# Designing a minibinder against a Bacteroidota NTF2-family protein

The target was a nuclear transport factor 2 (NTF2) family protein from Bacteroidota, and the sequence used may be one domain of it. The binder was a 64-residue minibinder, modelled as meeting the target with two helices. Structures and binding outcomes alike were computed, never measured, and any of them could be mistaken.

Target sequence: MKSILSITILAFTFFLSCSPATENVEKNEARANVETPVSEEEKAINQLVADAYKALNFKTGTQPDYEAIKALFTAKATLVNMGGESPEFSFIDDFIAGFKAAIDAGELTSVREWELGGETESFGKIGHRISASNAIFNENEEAAEKNVNSFQVVKVDGKWLINSIVWDVESEGMPIPVQYLTKQ

Starting binder sequence: DENAEELAAFNAAIDAIEPILRKLVREAKERGLITPEQAQRLFRKIERASRSAKRMFRLFLESQ

Folding the sequences together gives this model.
Amino acid sequence: MKSILSITILAFTFFLSCSPATENVEKNEARANVETPVSEEEKAINQLVADAYKALNFKTGTQPDYEAIKALFTAKATLVNMGGESPEFSFIDDFIAGFKAAIDAGELTSVREWELGGETESFGKIGHRISASNAIFNENEEAAEKNVNSFQVVKVDGKWLINSIVWDVESEGMPIPVQYLTKQ
Amino acid sequence: DENAEELAAFNAAIDAIEPILRKLVREAKERGLITPEQAQRLFRKIERASRSAKRMFRLFLESQ
């Protein structure tokens, strides 16, 4: 009874078992290179984000529809502006009140913000979109800003709503990653 | 609104100054005294400072 024959058979079987790991790596790389179709939930989240930009936009001599803005958010949604000298934290009602006050006072005369691209992820009733945008205030095109907006969204009674937006501004030495500039 | 006249006058003063500052930045860029990146940063600072000044003055008037 020589254990040499048993070892040889076992070693041969073990080498044949390694193929699945190599195949898995190749499949994973192939999956990474293929564009995945946008799900119906991701389409709905992407539309909610597009609706948010549209709702905030207004032309000189007009004002936004504040009820239409509010309708896109959860009742206690939060907004955090990291793009200024210091963080600015608001609940949605305070943000809308401040937005209206700035427009009524002539501080803001127009907003034109549009999405450049982004990435969406979702699971069940929660979702997230990183959304890069370009923004022009008061028709000052030379002062245009590029932003990255982090949207947290929730599905409530079959409807996607914004629960949080946090954003920062592109700056020198901190360019927006190319993956956020790609539309999906 | 009880503060409307004062606010309108302040905002008009800011609106008169802002284009002058933008013109100076634009000229400095065209003459090569600053880079395009520096000019863009200054345009954004001017825009933000103008809105902030109007906001601060409004809030000051409201606190009286």

The site combined a helical patch (Ala101, Ala102, Ala105), strand residues (Phe137, Glu145, Val169) and loops, chiefly Gly83 and Gly84, Gly106 to Leu108, Asn138 to Ala144, and Glu172. It was rich in glutamates, with small alanines between them.

In the starting model, the binder's first helix placed Asn11 against the backbone of the target's Ala105 and Arg26 in a salt bridge with Glu142. The second helix did most of the work. Arg41, Arg48 and Arg58 formed salt bridges with Glu172, Glu145 and Glu107, while Phe43, Arg44 and Glu47 packed around Ala143. This design was the first parent. Each mutant below was compared with the parent of its moment.

## 1. Leu7 to Met, Arg55 to Thr

Predicted outcome for this pair of swaps: loss of affinity. Leu7, on the first helix, had only grazed the target's Ala105, and Met7 held no steady contact. Arg55, on the second helix, had lightly touched Glu88 and Glu107; Thr55 formed a hydrogen bond to Glu107. That bond may not have made up for the lost positive charge beside two glutamates, though the two swaps were not separated. The parent stayed.

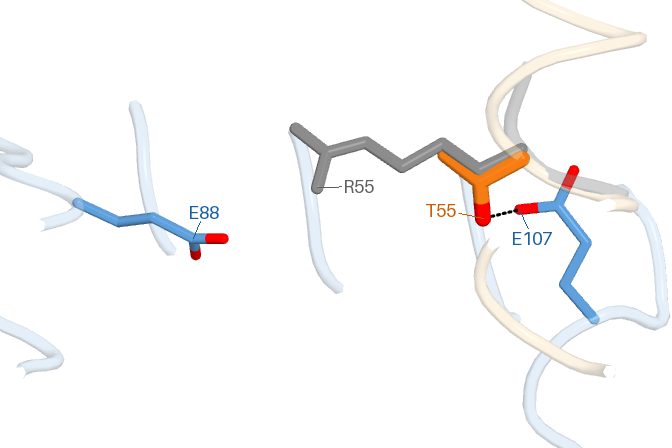
Close-up of Arg55 to Thr, with the old side chain in gray, the new one in orange and the target's Glu88 and Glu107 in blue. Here and below, any dashes link polar atoms that lie close in one sampled model; the discussion ignores those that don't recur across predictions.

## 2. Phe43 to His, Arg55 to Thr

The mutant with these two swaps looked like a worse binder than the parent, by prediction. Phe43 packed on the target's Glu142 and Ala143 from the second helix, and His43 still did. Thr55 again bonded to Glu107. The modelled pose shifted, however, and Asn11 lost its hydrogen bond to the backbone of Ala105. Histidine is smaller and more polar than phenylalanine, so it may have filled the spot less well, but the Arg55 swap could equally have contributed. The parent was kept.

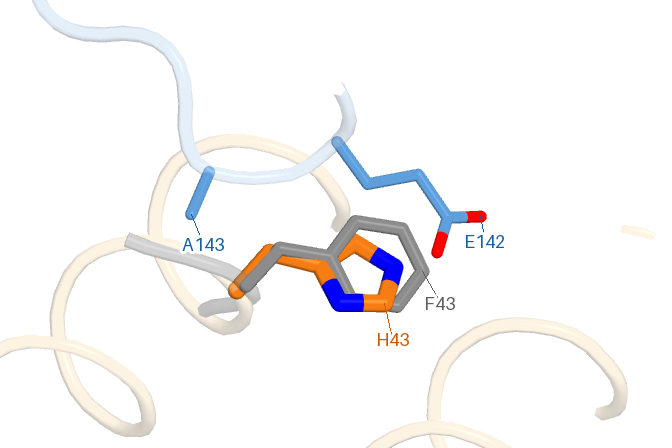
Close-up of Phe43 to His, the old binder laid onto the new pose, with the target's Glu142 and Ala143.

## 3. Leu7 to Ala, Arg44 to Pro

The binder bearing Ala7 and Pro44 was predicted to stick to the target far worse than the parent. Arg44 sat mid-way along the second helix, packed on the target's Ala143 and Glu145. The mutant gave no trustworthy pose, so its new contacts could not be read. Proline usually disrupts the middle of a helix, which is a likely reason here, while the loss of Leu7's light touch on Ala105 seems a smaller matter. The parent was unchanged.

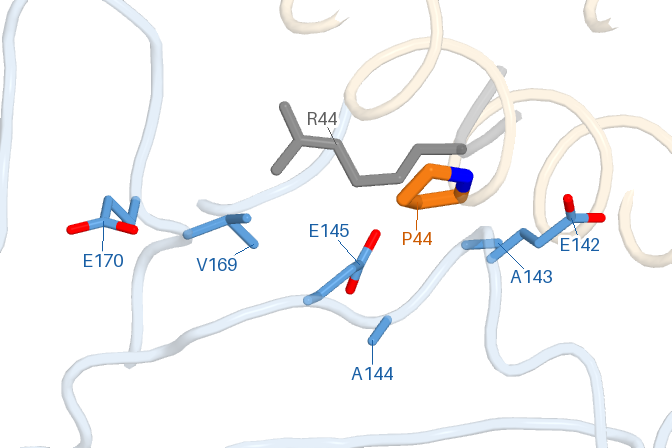
Close-up of Arg44 to Pro, the mutant laid onto the parent's pose, with the target's Ala143, Glu145 and Val169 among the residues drawn.

## 4. Arg44 to Ile, Arg55 to Lys

Predicted outcome for this double mutant: gain of affinity. Ile44 packed on the same two target residues as Arg44 had, Ala143 and Glu145. Lys55 kept a positive charge and a light touch on Glu107, but no longer reached Glu88. A greasy isoleucine plausibly suits the small, nonpolar Ala143 better than a charged arginine does, though the model did not show which swap mattered. Both were carried forward, and this mutant became the parent.

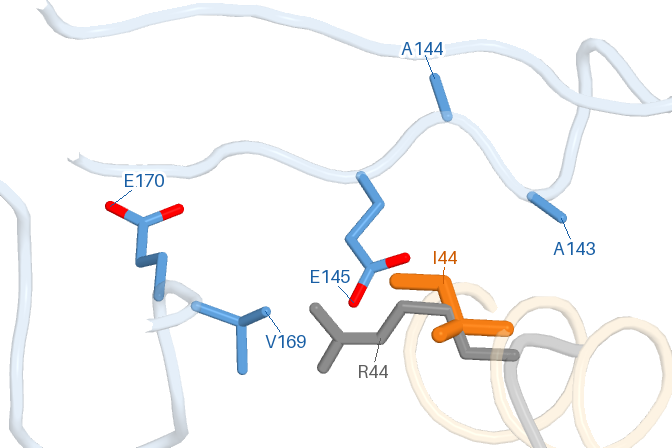
Close-up of Arg44 to Ile, with the target's Ala143, Glu145 and Val169 among the residues drawn.

## 5. Ile44 to Asn, Leu59 to Ile

With Asn44 and Ile59, the mutant looked like a far worse binder than the parent in the prediction. Ile44 had packed on the target's Ala143 and Glu145; Leu59, near the end of the second helix, had no steady target contact. No reliable pose came out, so the new contacts are unknown. Asparagine is polar and would be expected to pack less well on Ala143, but Ile59 was not tested alone. The parent stayed in place.

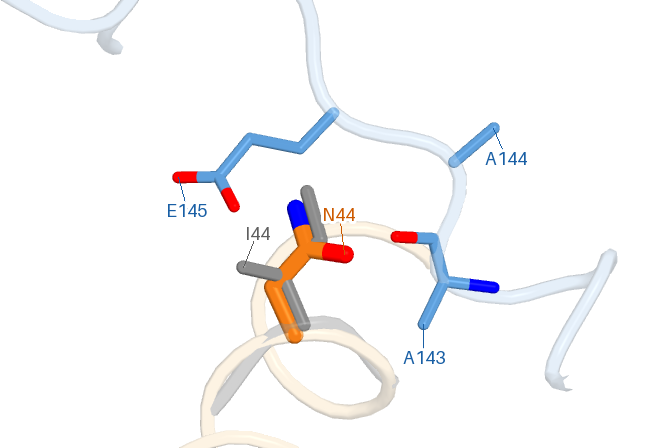
Close-up of Ile44 to Asn, the mutant laid onto the parent's pose, with the target's Ala143, Ala144 and Glu145.

## 6. Glu47 to Asp, Lys55 to Arg

The binder bearing Asp47 and Arg55 was predicted to stick to the target about as well as the parent. Glu47 had packed on the target's Phe137, Asn140 and Ala143. The shorter Asp47 left Phe137 but gained a hydrogen bond to Asn140. Arg55 formed a salt bridge with Glu88, packed on Glu107 and hydrogen-bonded to it through its own backbone. Leu7 also settled on Ala105, while Arg51 lost its packing on Glu107. Gains and losses may have roughly cancelled. Neither swap was kept.

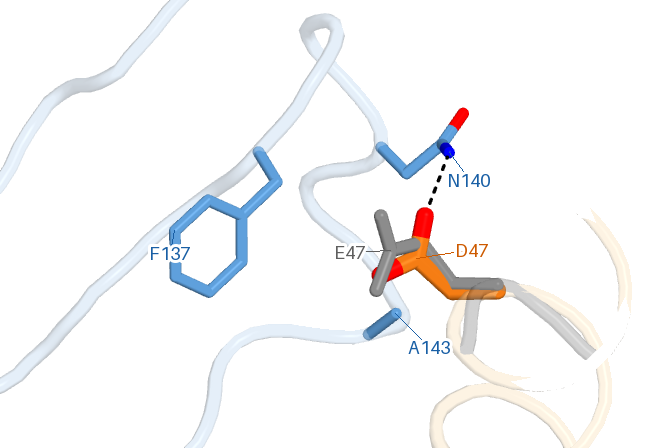
Close-up of Glu47 to Asp, with the target's Phe137, Asn140 and Ala143.

## 7. Arg41 to Tyr, Lys55 to Leu

Predicted outcome for the pair: loss of affinity. Arg41 had bridged Glu172 in the starting design but held no steady contact in the current parent, and neither did Tyr41. Leu55 touched Glu107 as lightly as Lys55 had. The listed contacts therefore do not account for the result. One possible factor is charge, since both swaps removed a positive side chain from a binder facing an acidic surface. The parent remained.

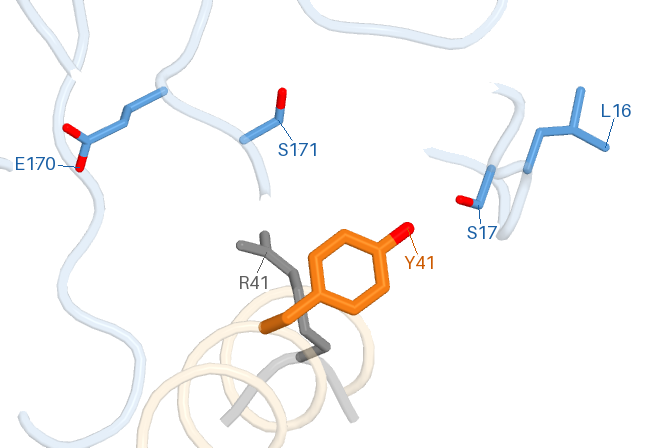
Close-up of Arg41 to Tyr, with the target's Leu16, Ser17, Glu170 and Ser171.

## 8. Gln40 to Leu, Arg48 to Leu

This mutant looked like a far worse binder than the parent, again by prediction. Gln40, early in the second helix, had hydrogen-bonded to the backbone of the target's Ala144. Arg48 had done two jobs, with a hydrogen bond to the backbone of Gly83 and a salt bridge with Glu145. Leucine's side chain can do neither kind of work, which probably explains much of the drop. The pose was not dependable, and the two losses cannot be weighed separately. The parent was retained.

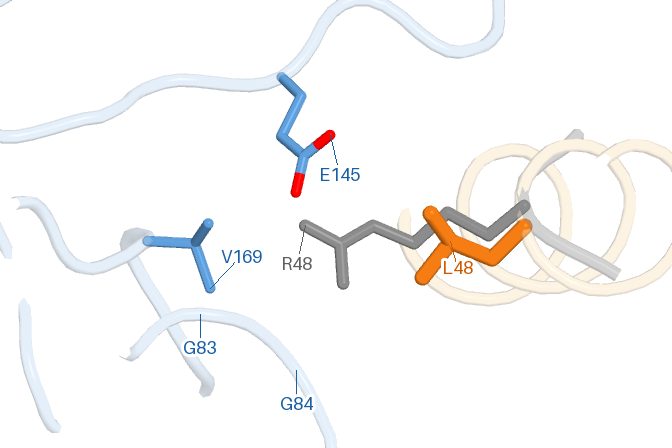
Close-up of Arg48 to Leu, the mutant laid onto the parent's pose, with the target's Gly83, Gly84, Glu145 and Val169.

## 9. Gln40 to Lys, Glu47 to Asp

The binder bearing Lys40 and Asp47 was predicted to stick to the target better than the parent. Lys40 kept the hydrogen bond to the backbone of Ala144 and added a positive charge near the acidic loop. Asp47 again gave up Phe137 for a hydrogen bond to Asn140. Lys55 now packed on Glu107, whereas Arg51 did not, and the binder's Glu37 came close to Glu172, a meeting of like charges. Asp47 had brought no clear change beside Arg55, so Lys40 may have helped, but neither swap was isolated. Both were carried forward into the new parent.

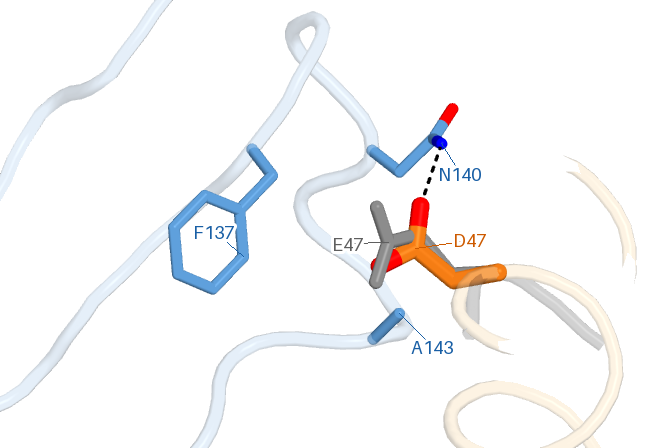
Close-up of Glu47 to Asp, with the target's Phe137, Asn140 and Ala143.

## 10. Arg22 to Lys, Lys55 to Ile

Predicted outcome for these swaps: loss of affinity. On the first helix, Lys22 preserved Arg22's hydrogen bond to the target's Asn140. Ile55 still packed on Glu107, as Lys55 had, but without a charge to set against the glutamate, which may have cost it. Arg58 gained packing on Glu107, and Glu37 moved away from Glu172, yet Asn11 lost its bond to the backbone of Ala105. The parent was not replaced.

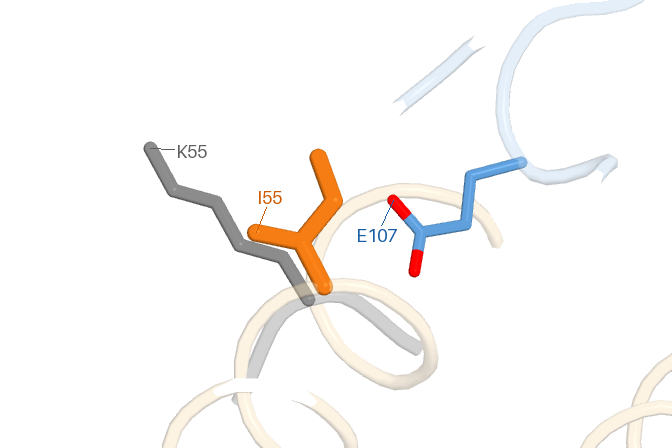
Close-up of Lys55 to Ile, the old binder laid onto the new pose, with the target's Glu107.

## 11. Arg51 to Phe, Ser52 to Ala

The mutant carrying Phe51 and Ala52 looked like a worse binder than the parent in the prediction. In this parent Arg51, on the second helix, packed on the target's Phe137. Phe51 packed on Ala102 and Glu107 instead, and Lys55 lost its packing on Glu107. Residue 52 had no steady contact before or after. Putting an uncharged ring where a positive charge had been, close to Glu107, is a reasonable suspect. The parent stood.

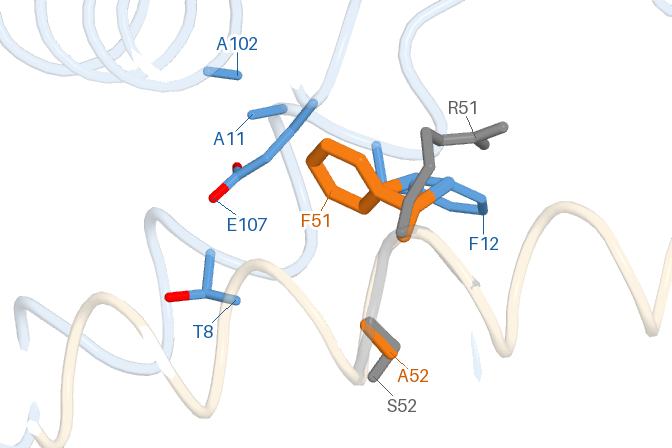
Close-up of Arg51 to Phe and Ser52 to Ala, the old binder laid onto the new pose, with the target's Ala102 and Glu107 among the residues drawn.

## 12. Glu37 to Ser, Arg51 to Phe

The binder bearing Ser37 and Phe51 was predicted to stick to the target worse than the parent. Ser37 replaced the like-charge approach to Glu172 with a hydrogen bond to it, which looks favorable on paper. Phe51 once more packed on Ala102 and Glu107 rather than Phe137. Arg58 gained packing on Ala105, but Arg26 lost its packing on Glu142. The lost charge at position 51 may have outweighed the gains. The parent was kept.

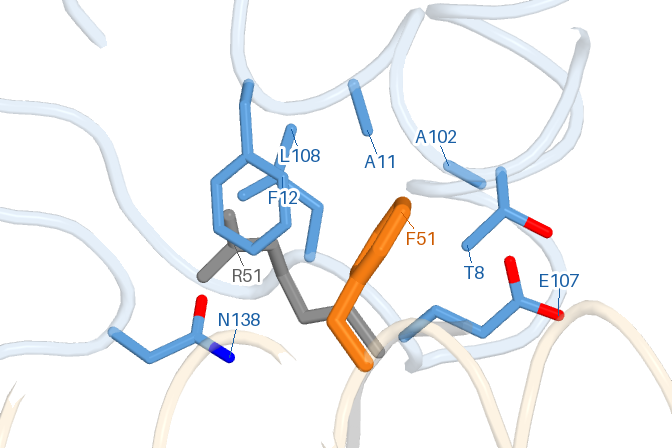
Close-up of Arg51 to Phe, with the target's Ala102, Glu107, Leu108 and Asn138 among the residues drawn.

## 13. Lys23 to Glu, Arg51 to Phe

Predicted outcome here: loss of affinity. Residue 23, on the first helix, made no steady target contact as either lysine or glutamate, although the swap turned a positive charge negative on a binder facing many glutamates. Phe51 made the same contacts as before. The pose shifted, Lys40 packed on Ala144 and Lys55 came off Glu107. Charge lost at both positions could be to blame. Nothing was carried forward.

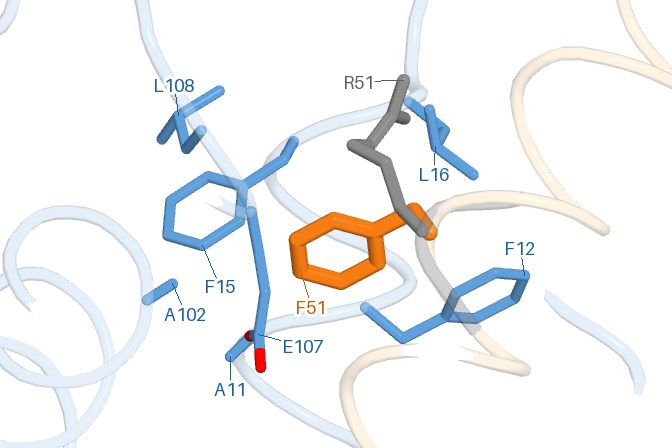
Close-up of Arg51 to Phe, the old binder laid onto the new pose, with the target's Ala102, Glu107 and Leu108 among the residues drawn.

## 14. Arg51 to Phe, Met56 to Ser

This mutant, too, looked like a worse binder than the parent, by prediction. Phe51 packed on the target's Phe14 as well as Ala102 and Glu107, so it gained an aromatic neighbor. Residue 56 had no steady contact either way. Packing by Arg26 on Glu142 and by Lys55 on Glu107 was lost. The extra aromatic contact apparently did not make up for the rest. The parent held.

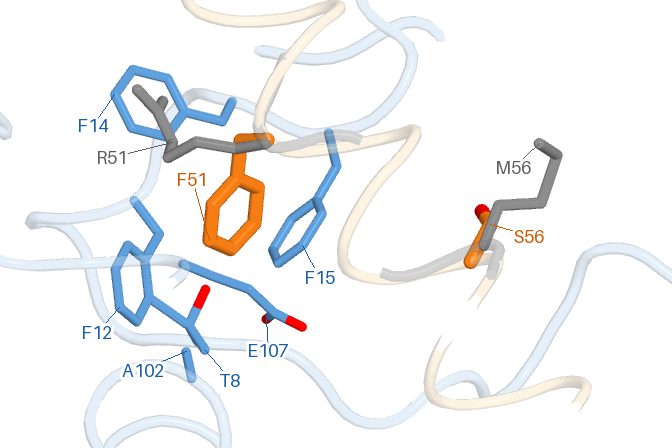
Close-up of Arg51 to Phe and Met56 to Ser, the old binder laid onto the new pose, with the target's Phe14, Ala102 and Glu107 among the residues drawn.

## 15. Glu18 to Gln, Glu37 to Asp

The binder bearing Gln18 and Asp37 was predicted to stick to the target about as well as the parent. Gln18, on the first helix, brushed Asn140 just as Glu18 had. The shorter Asp37 no longer came near Glu172, so the like-charge approach disappeared, with no visible benefit. That approach may have cost little in the first place. The parent did not change.

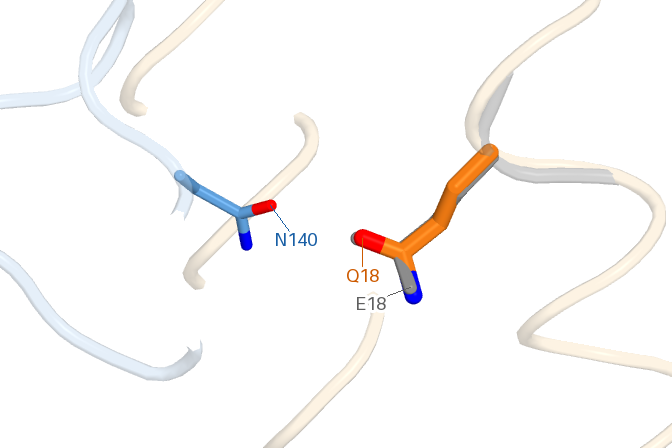
Close-up of Glu18 to Gln, the old binder laid onto the new pose, with the target's Asn140.

## 16. Arg26 to Gln, Lys40 to Met

Predicted outcome: a large loss of affinity. Arg26 had both packed on the target's Glu142 and formed a salt bridge with it, and Lys40 had hydrogen-bonded to the backbone of Ala144. Gln26 has no charge for a salt bridge, and Met40 is a poor partner for a backbone hydrogen bond. Losing both anchors probably hurt, but without a confident pose their shares are unknown. The parent stayed.

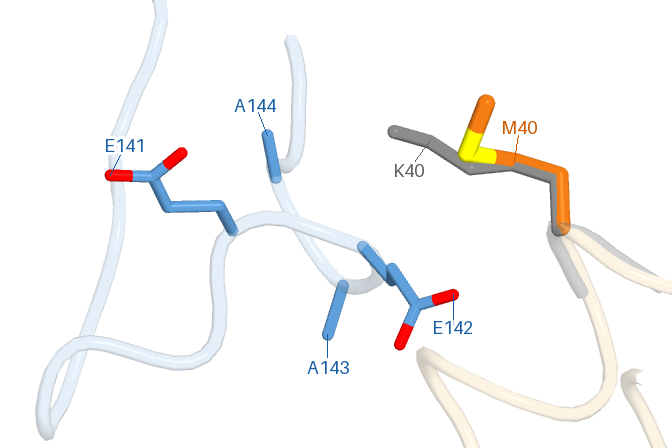
Close-up of Lys40 to Met, the mutant laid onto the parent's pose, with the target's Glu141, Glu142, Ala143 and Ala144.

## 17. Arg26 to Met, Glu37 to Thr

The mutant with Met26 and Thr37 looked like a worse binder than the parent, according to the prediction. Met26 kept no steady contact with the target, so the salt bridge with Glu142 was gone. Thr37 had none either, which also ended the like-charge approach to Glu172. Losing the bridge is the likelier cause, since methionine carries no charge. Neither swap was adopted.

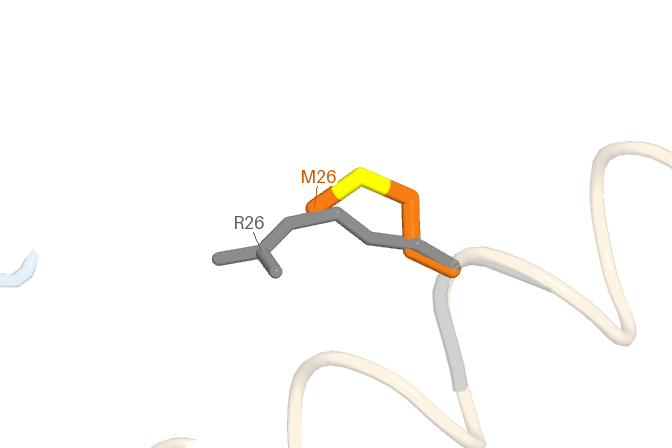
Close-up of Arg26 to Met, the old binder laid onto the new pose, with no target residue close enough to be drawn.

## The best design and what this target wants

The overall best was the mutant with Lys40 and Asp47, which also carried Ile44 and Lys55 from the earlier parent. It was predicted to bind far better than the starting design.

Final binder sequence: DENAEELAAFNAAIDAIEPILRKLVREAKERGLITPEQAKRLFIKIDRASRSAKKMFRLFLESQ

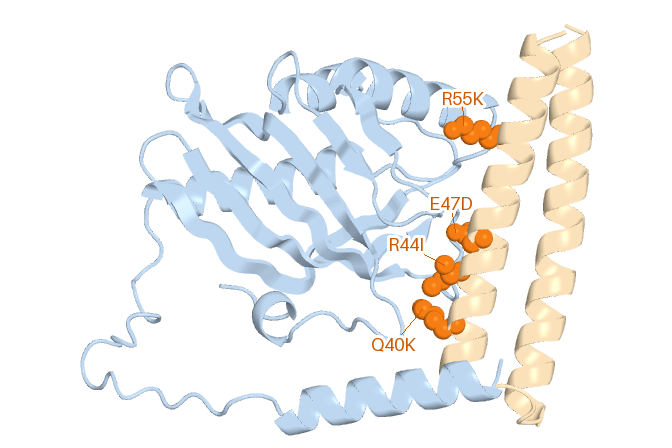
The whole final complex, with the target in pale blue, the binder in pale orange and the side chains that differ from the start as orange spheres.

The predictions favor a second helix that is greasy at its center and positively charged around it. Position 44 seems to want a nonpolar side chain such as isoleucine against the target's Ala143; proline and asparagine there both went with large predicted losses. Phe43 beside it looks worth keeping, though its one swap was tested alongside another.

Position 40 favors a side chain that can hydrogen-bond to the backbone of Ala144, with lysine the best seen and leucine and methionine best avoided. Arg48, reaching Gly83 and Glu145, and Arg26, bridging Glu142, are best left charged. Position 55 favors lysine or arginine near Glu107, since threonine, leucine and isoleucine all accompanied losses. Arg51 should also stay, because phenylalanine fared worse with every partner tried. Asp47 is acceptable and bonds to Asn140, but its own benefit is unproven.

Removing the clash of like charges between the binder's Glu37 and the target's Glu172 brought no predicted gain. Every mutant carried two swaps at once, so single-swap tests would be the natural next check.